Researcher: The target is the transcription antitermination protein NusB from Planctomycetota: MKIDRAARRCALQAMYQFDADEAADHEVVEETLEGSGAERSAQSTGFSLATKAWDAHERNDLEINQVSSEWPIRRQPMVDRNVIRLALYEIKEGVTPMKVAINEAVELAREFGGEKSPGFVNAVLDELAKLGGEDAAIPSESDS

The starting binder is a nanobody: EVQLVESGGGLVQAGGSLRLSCVASGITLGLNPMAWYRQPPGNERDWVATITRRSTKYADSVKGRFTVSRDNAKNTLYLQMNSLEPEDTATYYCWDPLHLIWGQGTLVTVSS

Modelled complex:
């Protein structure tokens, strides 16, 4: 399955709302994507991706905090942490090649984040990729 | 740059009314989705209301008392708050779900 930029944009827009208020009405969140200008398929794909990444975020946050110990999830700007959560989800589920997921995350951070967001997002995801890649060269992949 | 600036907060007695404004710059609101959130002292932000091109939705705690609207000529989102209760005391933020931009907030204090 290919996830395009429009779908990732919608996913970030939805995921941010989940992060802002866990009690948010999912139908209301999905309705806000209608104003995005994205096609319906991108809205639906993005909303599904956000829901799945959000369901996984507690366990994925542990890995992010491991590589970003001085700047853990709770201290990160909301755009940055949700961009990282989305990319990590895509990588771990194998739905997107690692280099593509990182590149698309940097583009989201450039579009929606602050001046330092693309560099921060890139640095964190590079460290996560190194752990996966370095561990894959050692027989750690047999553990999962 | 896109900015959202809230105003209209203040001190009001229970049962009173306030109208909050959120002026957008750097973007035309049009029919884009917009939302209001609030953060009570010492608590997390809570969703209050969302306006989209098709609908207006409200949290149960404010339904019937609060009304969201917009004035495209002024590029402004409004929150009309009636029958205010002390539990409505919070900093109120407008929010753009498409650009992921928050306003700076305006404080509403409802005294009994």

With each chain numbered sequentially, rather than by an antibody scheme, how does the binder sit?

Modeller: All structures and binding changes here are computed, with no confirmation by measurement. The binder covers a mostly helical patch. In its CDR2, T52, R54, S55 and K57 gather around the target's acidic E31. In CDR3, L100 lies against target L12, Q13, Y16, V79 and F112, while the L98 backbone hydrogen-bonds to target Q13. Binder W95 and W102 rest on target Y16, and binder P33 and P97 on target T32.

Researcher: Does P33A+S55R reduce the binder's hold on the target?

Modeller: No, the predicted hold becomes firmer, and this variant becomes the baseline. In CDR1, alanine keeps proline's contact with target T32. In CDR2, serine's hydrogen bond to target E31 gives way to arginine's salt bridges with E27 and E31. Charge pairing plausibly helps, though neither substitution can be credited alone.

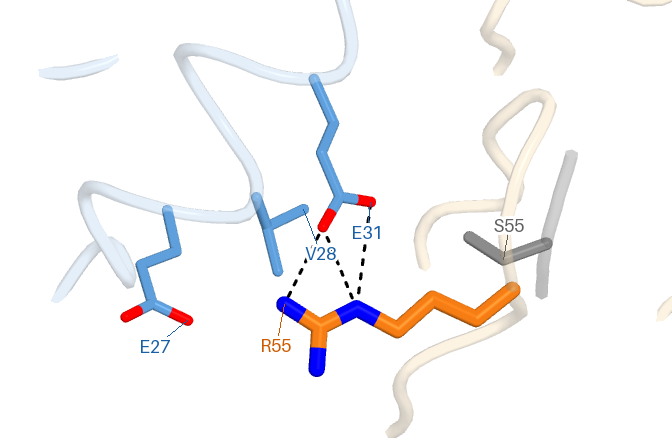
S55R beside target E27, V28 and E31, with the old side chain gray, the new one orange and target residues blue. Each close-up shows one of several predicted models, with close polar atoms joined by dashes; some don't hold up in repeat predictions, and the text doesn't count them.

Researcher: With T52A+L98F, would the complex be more or less stable?

Modeller: Far less stable, by prediction. No reliable binding arrangement emerges, so the new contacts are unknown. Alanine cannot make threonine's hydrogen bond to target E31, and phenylalanine may crowd target G35 and S36, but either could be responsible.

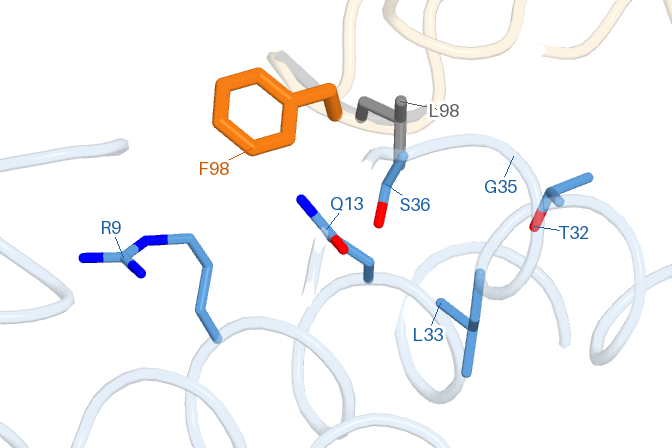
L98F near target Q13, T32, G35 and S36.

Researcher: Say whether N32E+R54S hurts or helps binding.

Modeller: Neither, as modelled, so the baseline stays. The CDR1 glutamate makes fuller contact with target G35. Serine at 54 trades a salt bridge with target E34 for a hydrogen bond and removes a positive charge near target R40. Gains and losses may cancel.

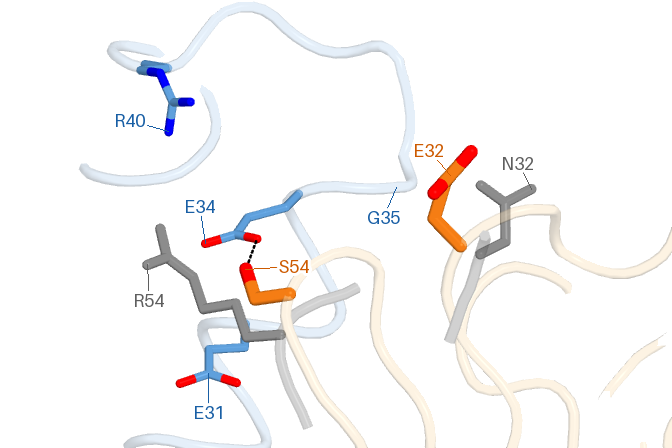
N32E+R54S with target E31, E34, G35 and R40.

Researcher: I need a binder at least as good as the baseline. Does R55K clear that bar?

Modeller: No, it is predicted to fall far short. Lysine still pairs with target E31 but not E27, and binder T52 loses its hydrogen bond to E31. Positive charge alone seems insufficient; arginine's longer reach and broad tip may support the surrounding contacts.

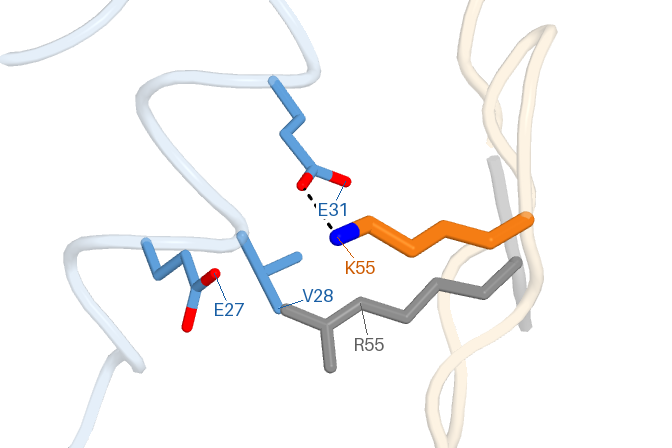
R55K beside target E27, V28 and E31.

Researcher: Is L98F+L100F likely to harm binding?

Modeller: Yes, the expected harm is large. Binder F100 touches the same residues as leucine did. F98 shifts from target G35 toward T32 and loses the backbone hydrogen bond to target Q13. That suggests a poor fit for the ring at 98, although its effect is not isolated.

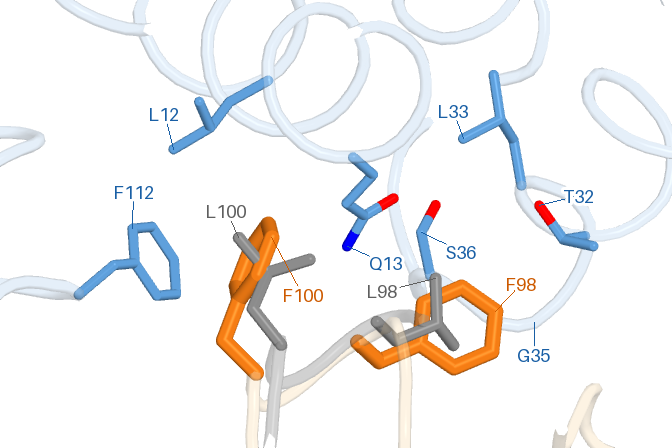
L98F+L100F among target L12, Q13, T32, S36 and F112.

Researcher: What's the verdict on R54L?

Modeller: Unfavourable, with weaker predicted binding. Arginine lies against target E31 and E34 and forms a salt bridge with the latter, whereas leucine only grazes them. Unlike the earlier serine, it offers E34 no hydrogen bond, which may explain the cost.

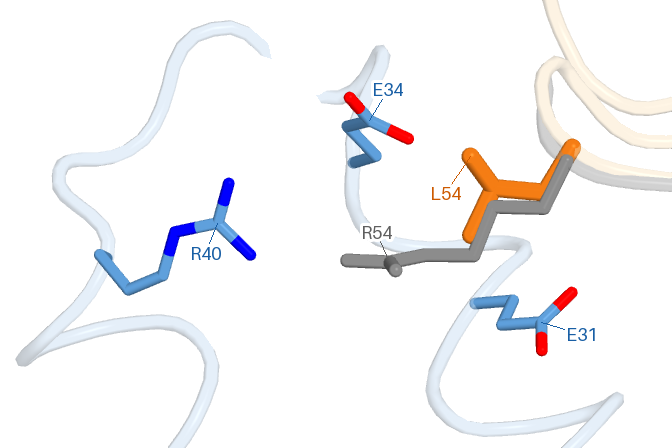
R54L near target E31, E34 and R40.

Researcher: Does T52N loosen the binder's hold?

Modeller: Yes, the computed hold is greatly reduced. Asparagine still hydrogen-bonds to target E31 but loses threonine's close fit against E31 and T32. The compact, branched shape appears to matter alongside the polar group.

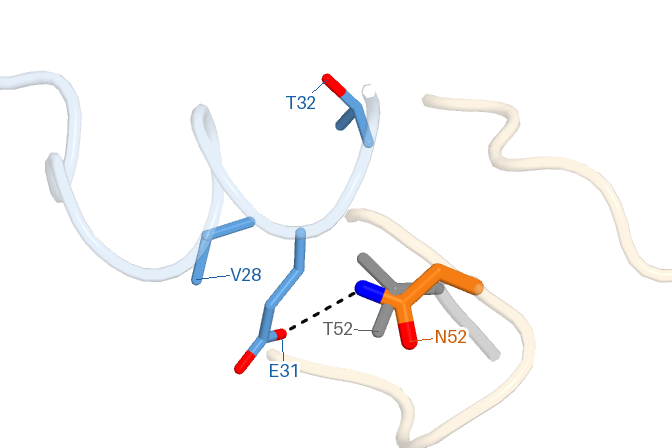
T52N beside target V28, E31 and T32.

Researcher: If P97N goes in, is the complex more or less stable?

Modeller: About equally stable in the prediction, and it is not kept. Proline rests on target Q17 and T32, which asparagine only brushes, while binder Y37 gains contact with target A20. This CDR3 position does not seem to require proline.

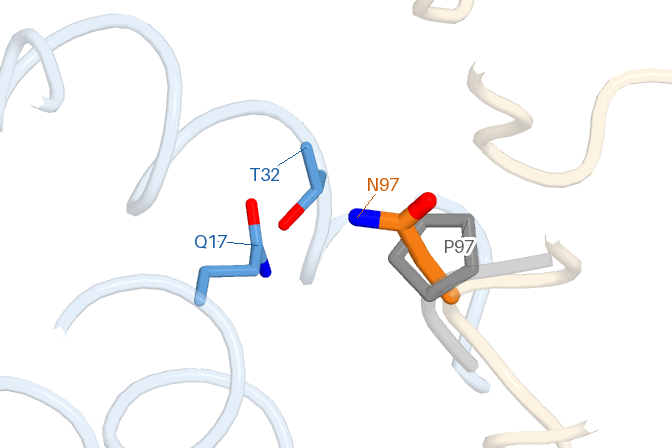
P97N with target Q17 and T32.

Researcher: Does L98G hurt or help?

Modeller: It hurts predicted binding badly. The backbone hydrogen bond to target Q13 survives, but the packing against target G35 and S36 disappears with the side chain. Glycine may also make CDR3 too flexible.

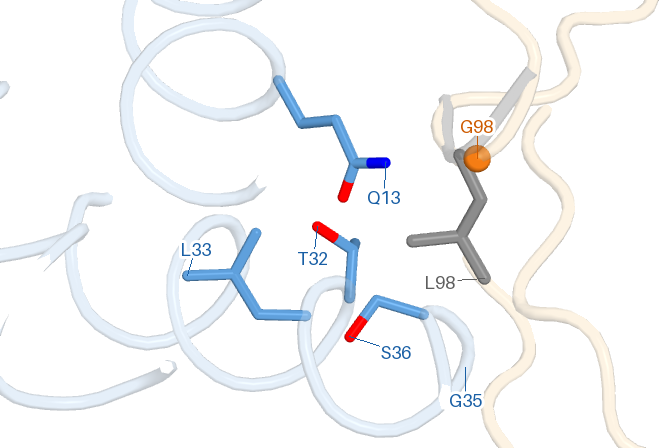
L98G near target Q13, G35 and S36.

Researcher: Is A33T at least as good as the baseline?

Modeller: Yes, it is predicted to match it, though alanine stays. Either residue touches target T32. Elsewhere, binder R53 and R54 gain salt bridges to target E34 and E31 respectively but lose packing on E34, apparently an even trade.

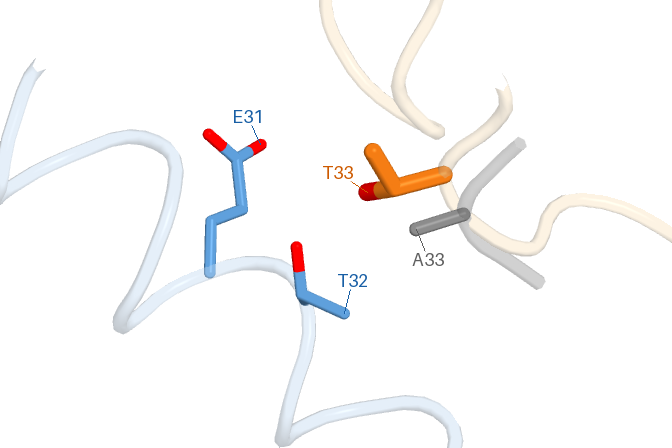
A33T beside target E31 and T32.

Researcher: Is L98N likely to be harmful?

Modeller: No, it is predicted to be beneficial and joins the baseline. Asparagine keeps the backbone bond to target Q13 and the contact with G35 and S36, while adding hydrogen bonds to Q13 and the backbone of target T32. Its amide seems to satisfy polar groups that leucine cannot.

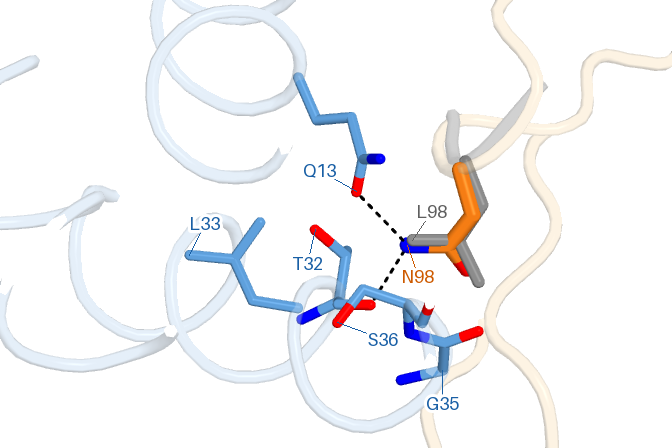
L98N among target Q13, T32, G35 and S36.

Researcher: What's the verdict on R53I+L100I?

Modeller: Neutral: predicted binding is about unchanged, and neither is carried forward. Isoleucine at 53 leans on target E34 as arginine does, and at 100 it retains target L12, Q13, Y16 and F112. Preserved packing probably explains the tolerance.

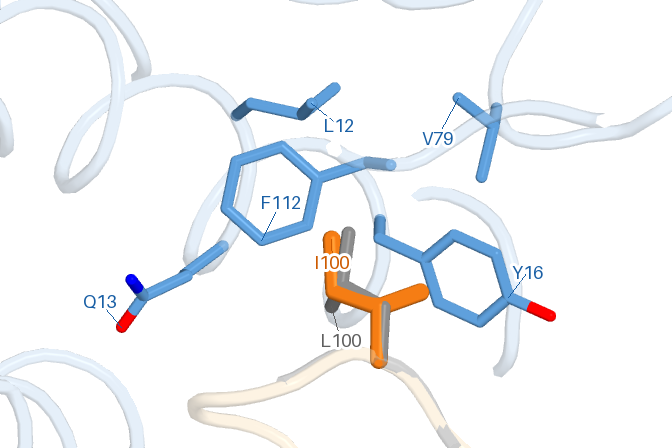
L100I among target L12, Q13, Y16, V79 and F112.

Researcher: Does A33I weaken the hold on the target?

Modeller: Yes, the modelled hold is much weaker. Isoleucine still touches target T32, but binder N98 loses its side-chain hydrogen bond to target Q13. Since threonine is tolerated here, the larger isoleucine may be disturbing the nearby fit.

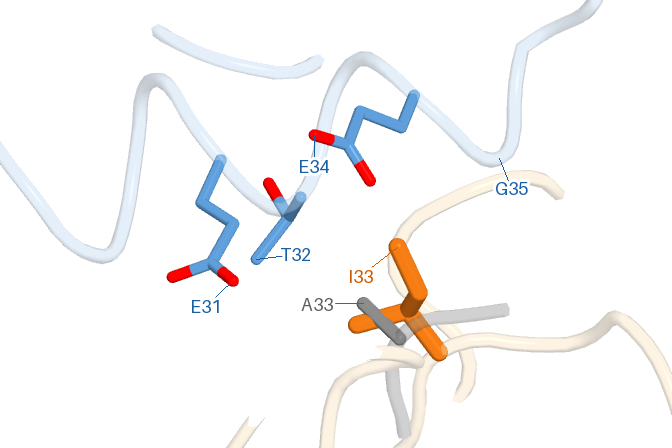
A33I beside target E31, T32, E34 and G35.

Researcher: On the baseline carrying N98, would R54L make the complex more or less stable?

Modeller: Less stable again, by prediction. Leucine touches target E31 but gives up the packing and salt bridge with E34. Binder R53 now pairs with E34 instead, which apparently does not make up the loss.

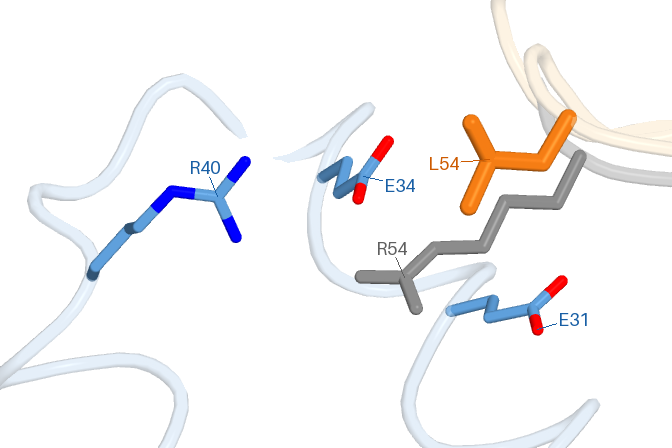
R54L with target E31, E34 and R40.

Researcher: Say whether R55Y hurts or helps.

Modeller: It hurts computed binding severely. Tyrosine lies against target E31 but, being uncharged, cannot replace the salt bridges to E27 and E31. As with lysine, the hydrogen bond from binder T52 to E31 also goes.

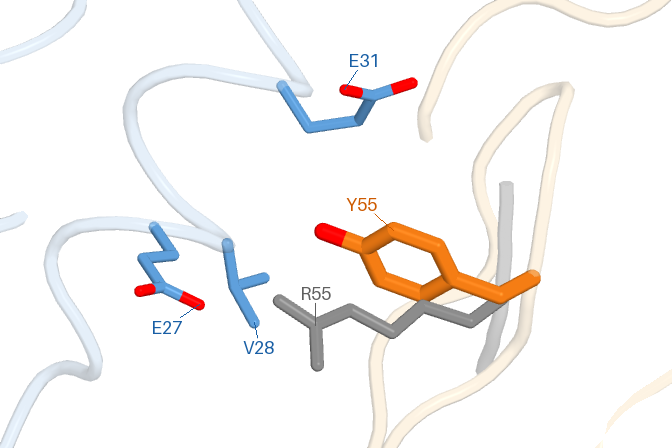
R55Y beside target E27, V28 and E31.

Researcher: Does N98D at least match the baseline?

Modeller: No, its predicted binding falls far below it. Aspartate keeps the bonds to target Q13 but loses contact with G35 and the bond to the T32 backbone. A backbone carbonyl needs a hydrogen-bond donor, so replacing the amide with a negative charge is the likely problem.

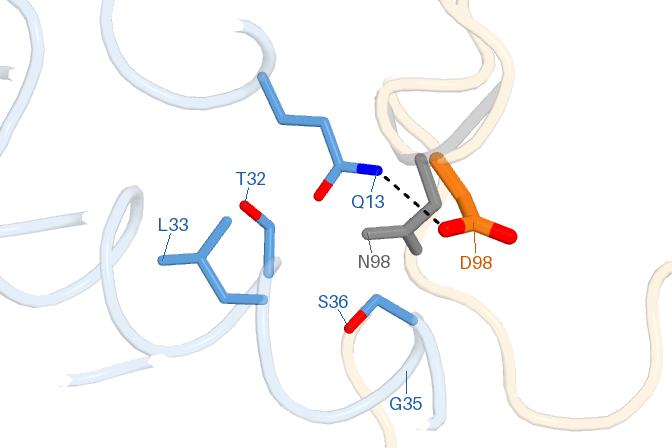
N98D among target Q13, T32, G35 and S36.

Researcher: Is P97H likely to damage binding?

Modeller: No, a benefit is expected, and it enters the baseline. Histidine spans target Q17 and T32, where proline in the preceding baseline rests only on T32. Binder Y37 gains a hydrogen bond to target D21, and binder W95 reaches target A20. Together these may outweigh the loss of binder R55's salt bridge to target E27.

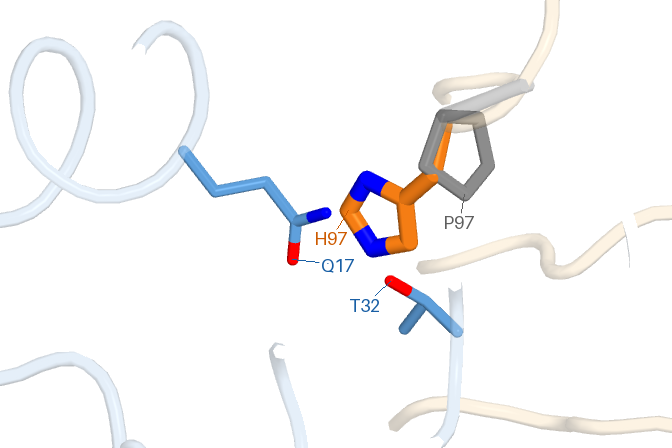
P97H with target Q17 and T32.

Researcher: With H97 in place, what's the verdict on R55Y?

Modeller: Strongly unfavourable, with far weaker predicted binding. Tyrosine keeps contact with target E31, but the salt bridge goes, as does binder T52's hydrogen bond. This baseline already lacks the bridge to target E27, so the polar contacts around E31 look like the important loss.

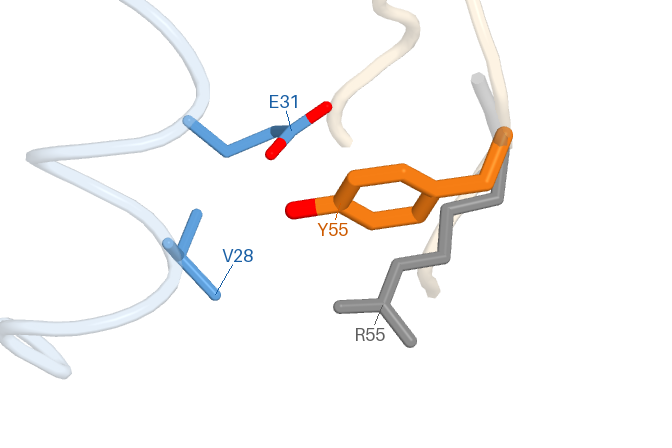
R55Y beside target V28 and E31.

Researcher: Which design is best overall?

Modeller: The one carrying P33A+S55R+P97H+L98N. It is predicted to bind far better than the start, with a confidently modelled interface: EVQLVESGGGLVQAGGSLRLSCVASGITLGLNAMAWYRQPPGNERDWVATITRRRTKYADSVKGRFTVSRDNAKNTLYLQMNSLEPEDTATYYCWDHNHLIWGQGTLVTVSS

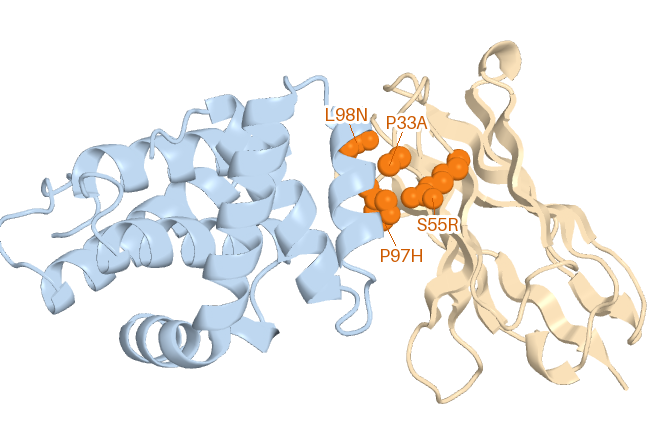
The final complex, with the target pale blue, the binder pale orange and side chains that differ from the start as orange spheres.

Researcher: What does this target want from a binder?

Modeller: At the target's acidic E31 and E34, the predictions favour arginines at binder 54 and 55, with threonine at 52 supplying both packing and a hydrogen bond. In CDR3, they favour histidine at 97 against target Q17 and T32, and asparagine at 98 bonding to Q13 and the T32 backbone. An aliphatic side chain at 100 suits the patch around target L12, Y16 and F112. Binder W95 and W102 also cover Y16, though no variant tests them.

The predictions argue against asparagine at 52, leucine at 54, lysine or tyrosine at 55, and glycine or aspartate at 98. Phenylalanine at 98 is suspect too, though seen only in combinations. Binder position 33 is best kept small, with alanine or threonine rather than isoleucine.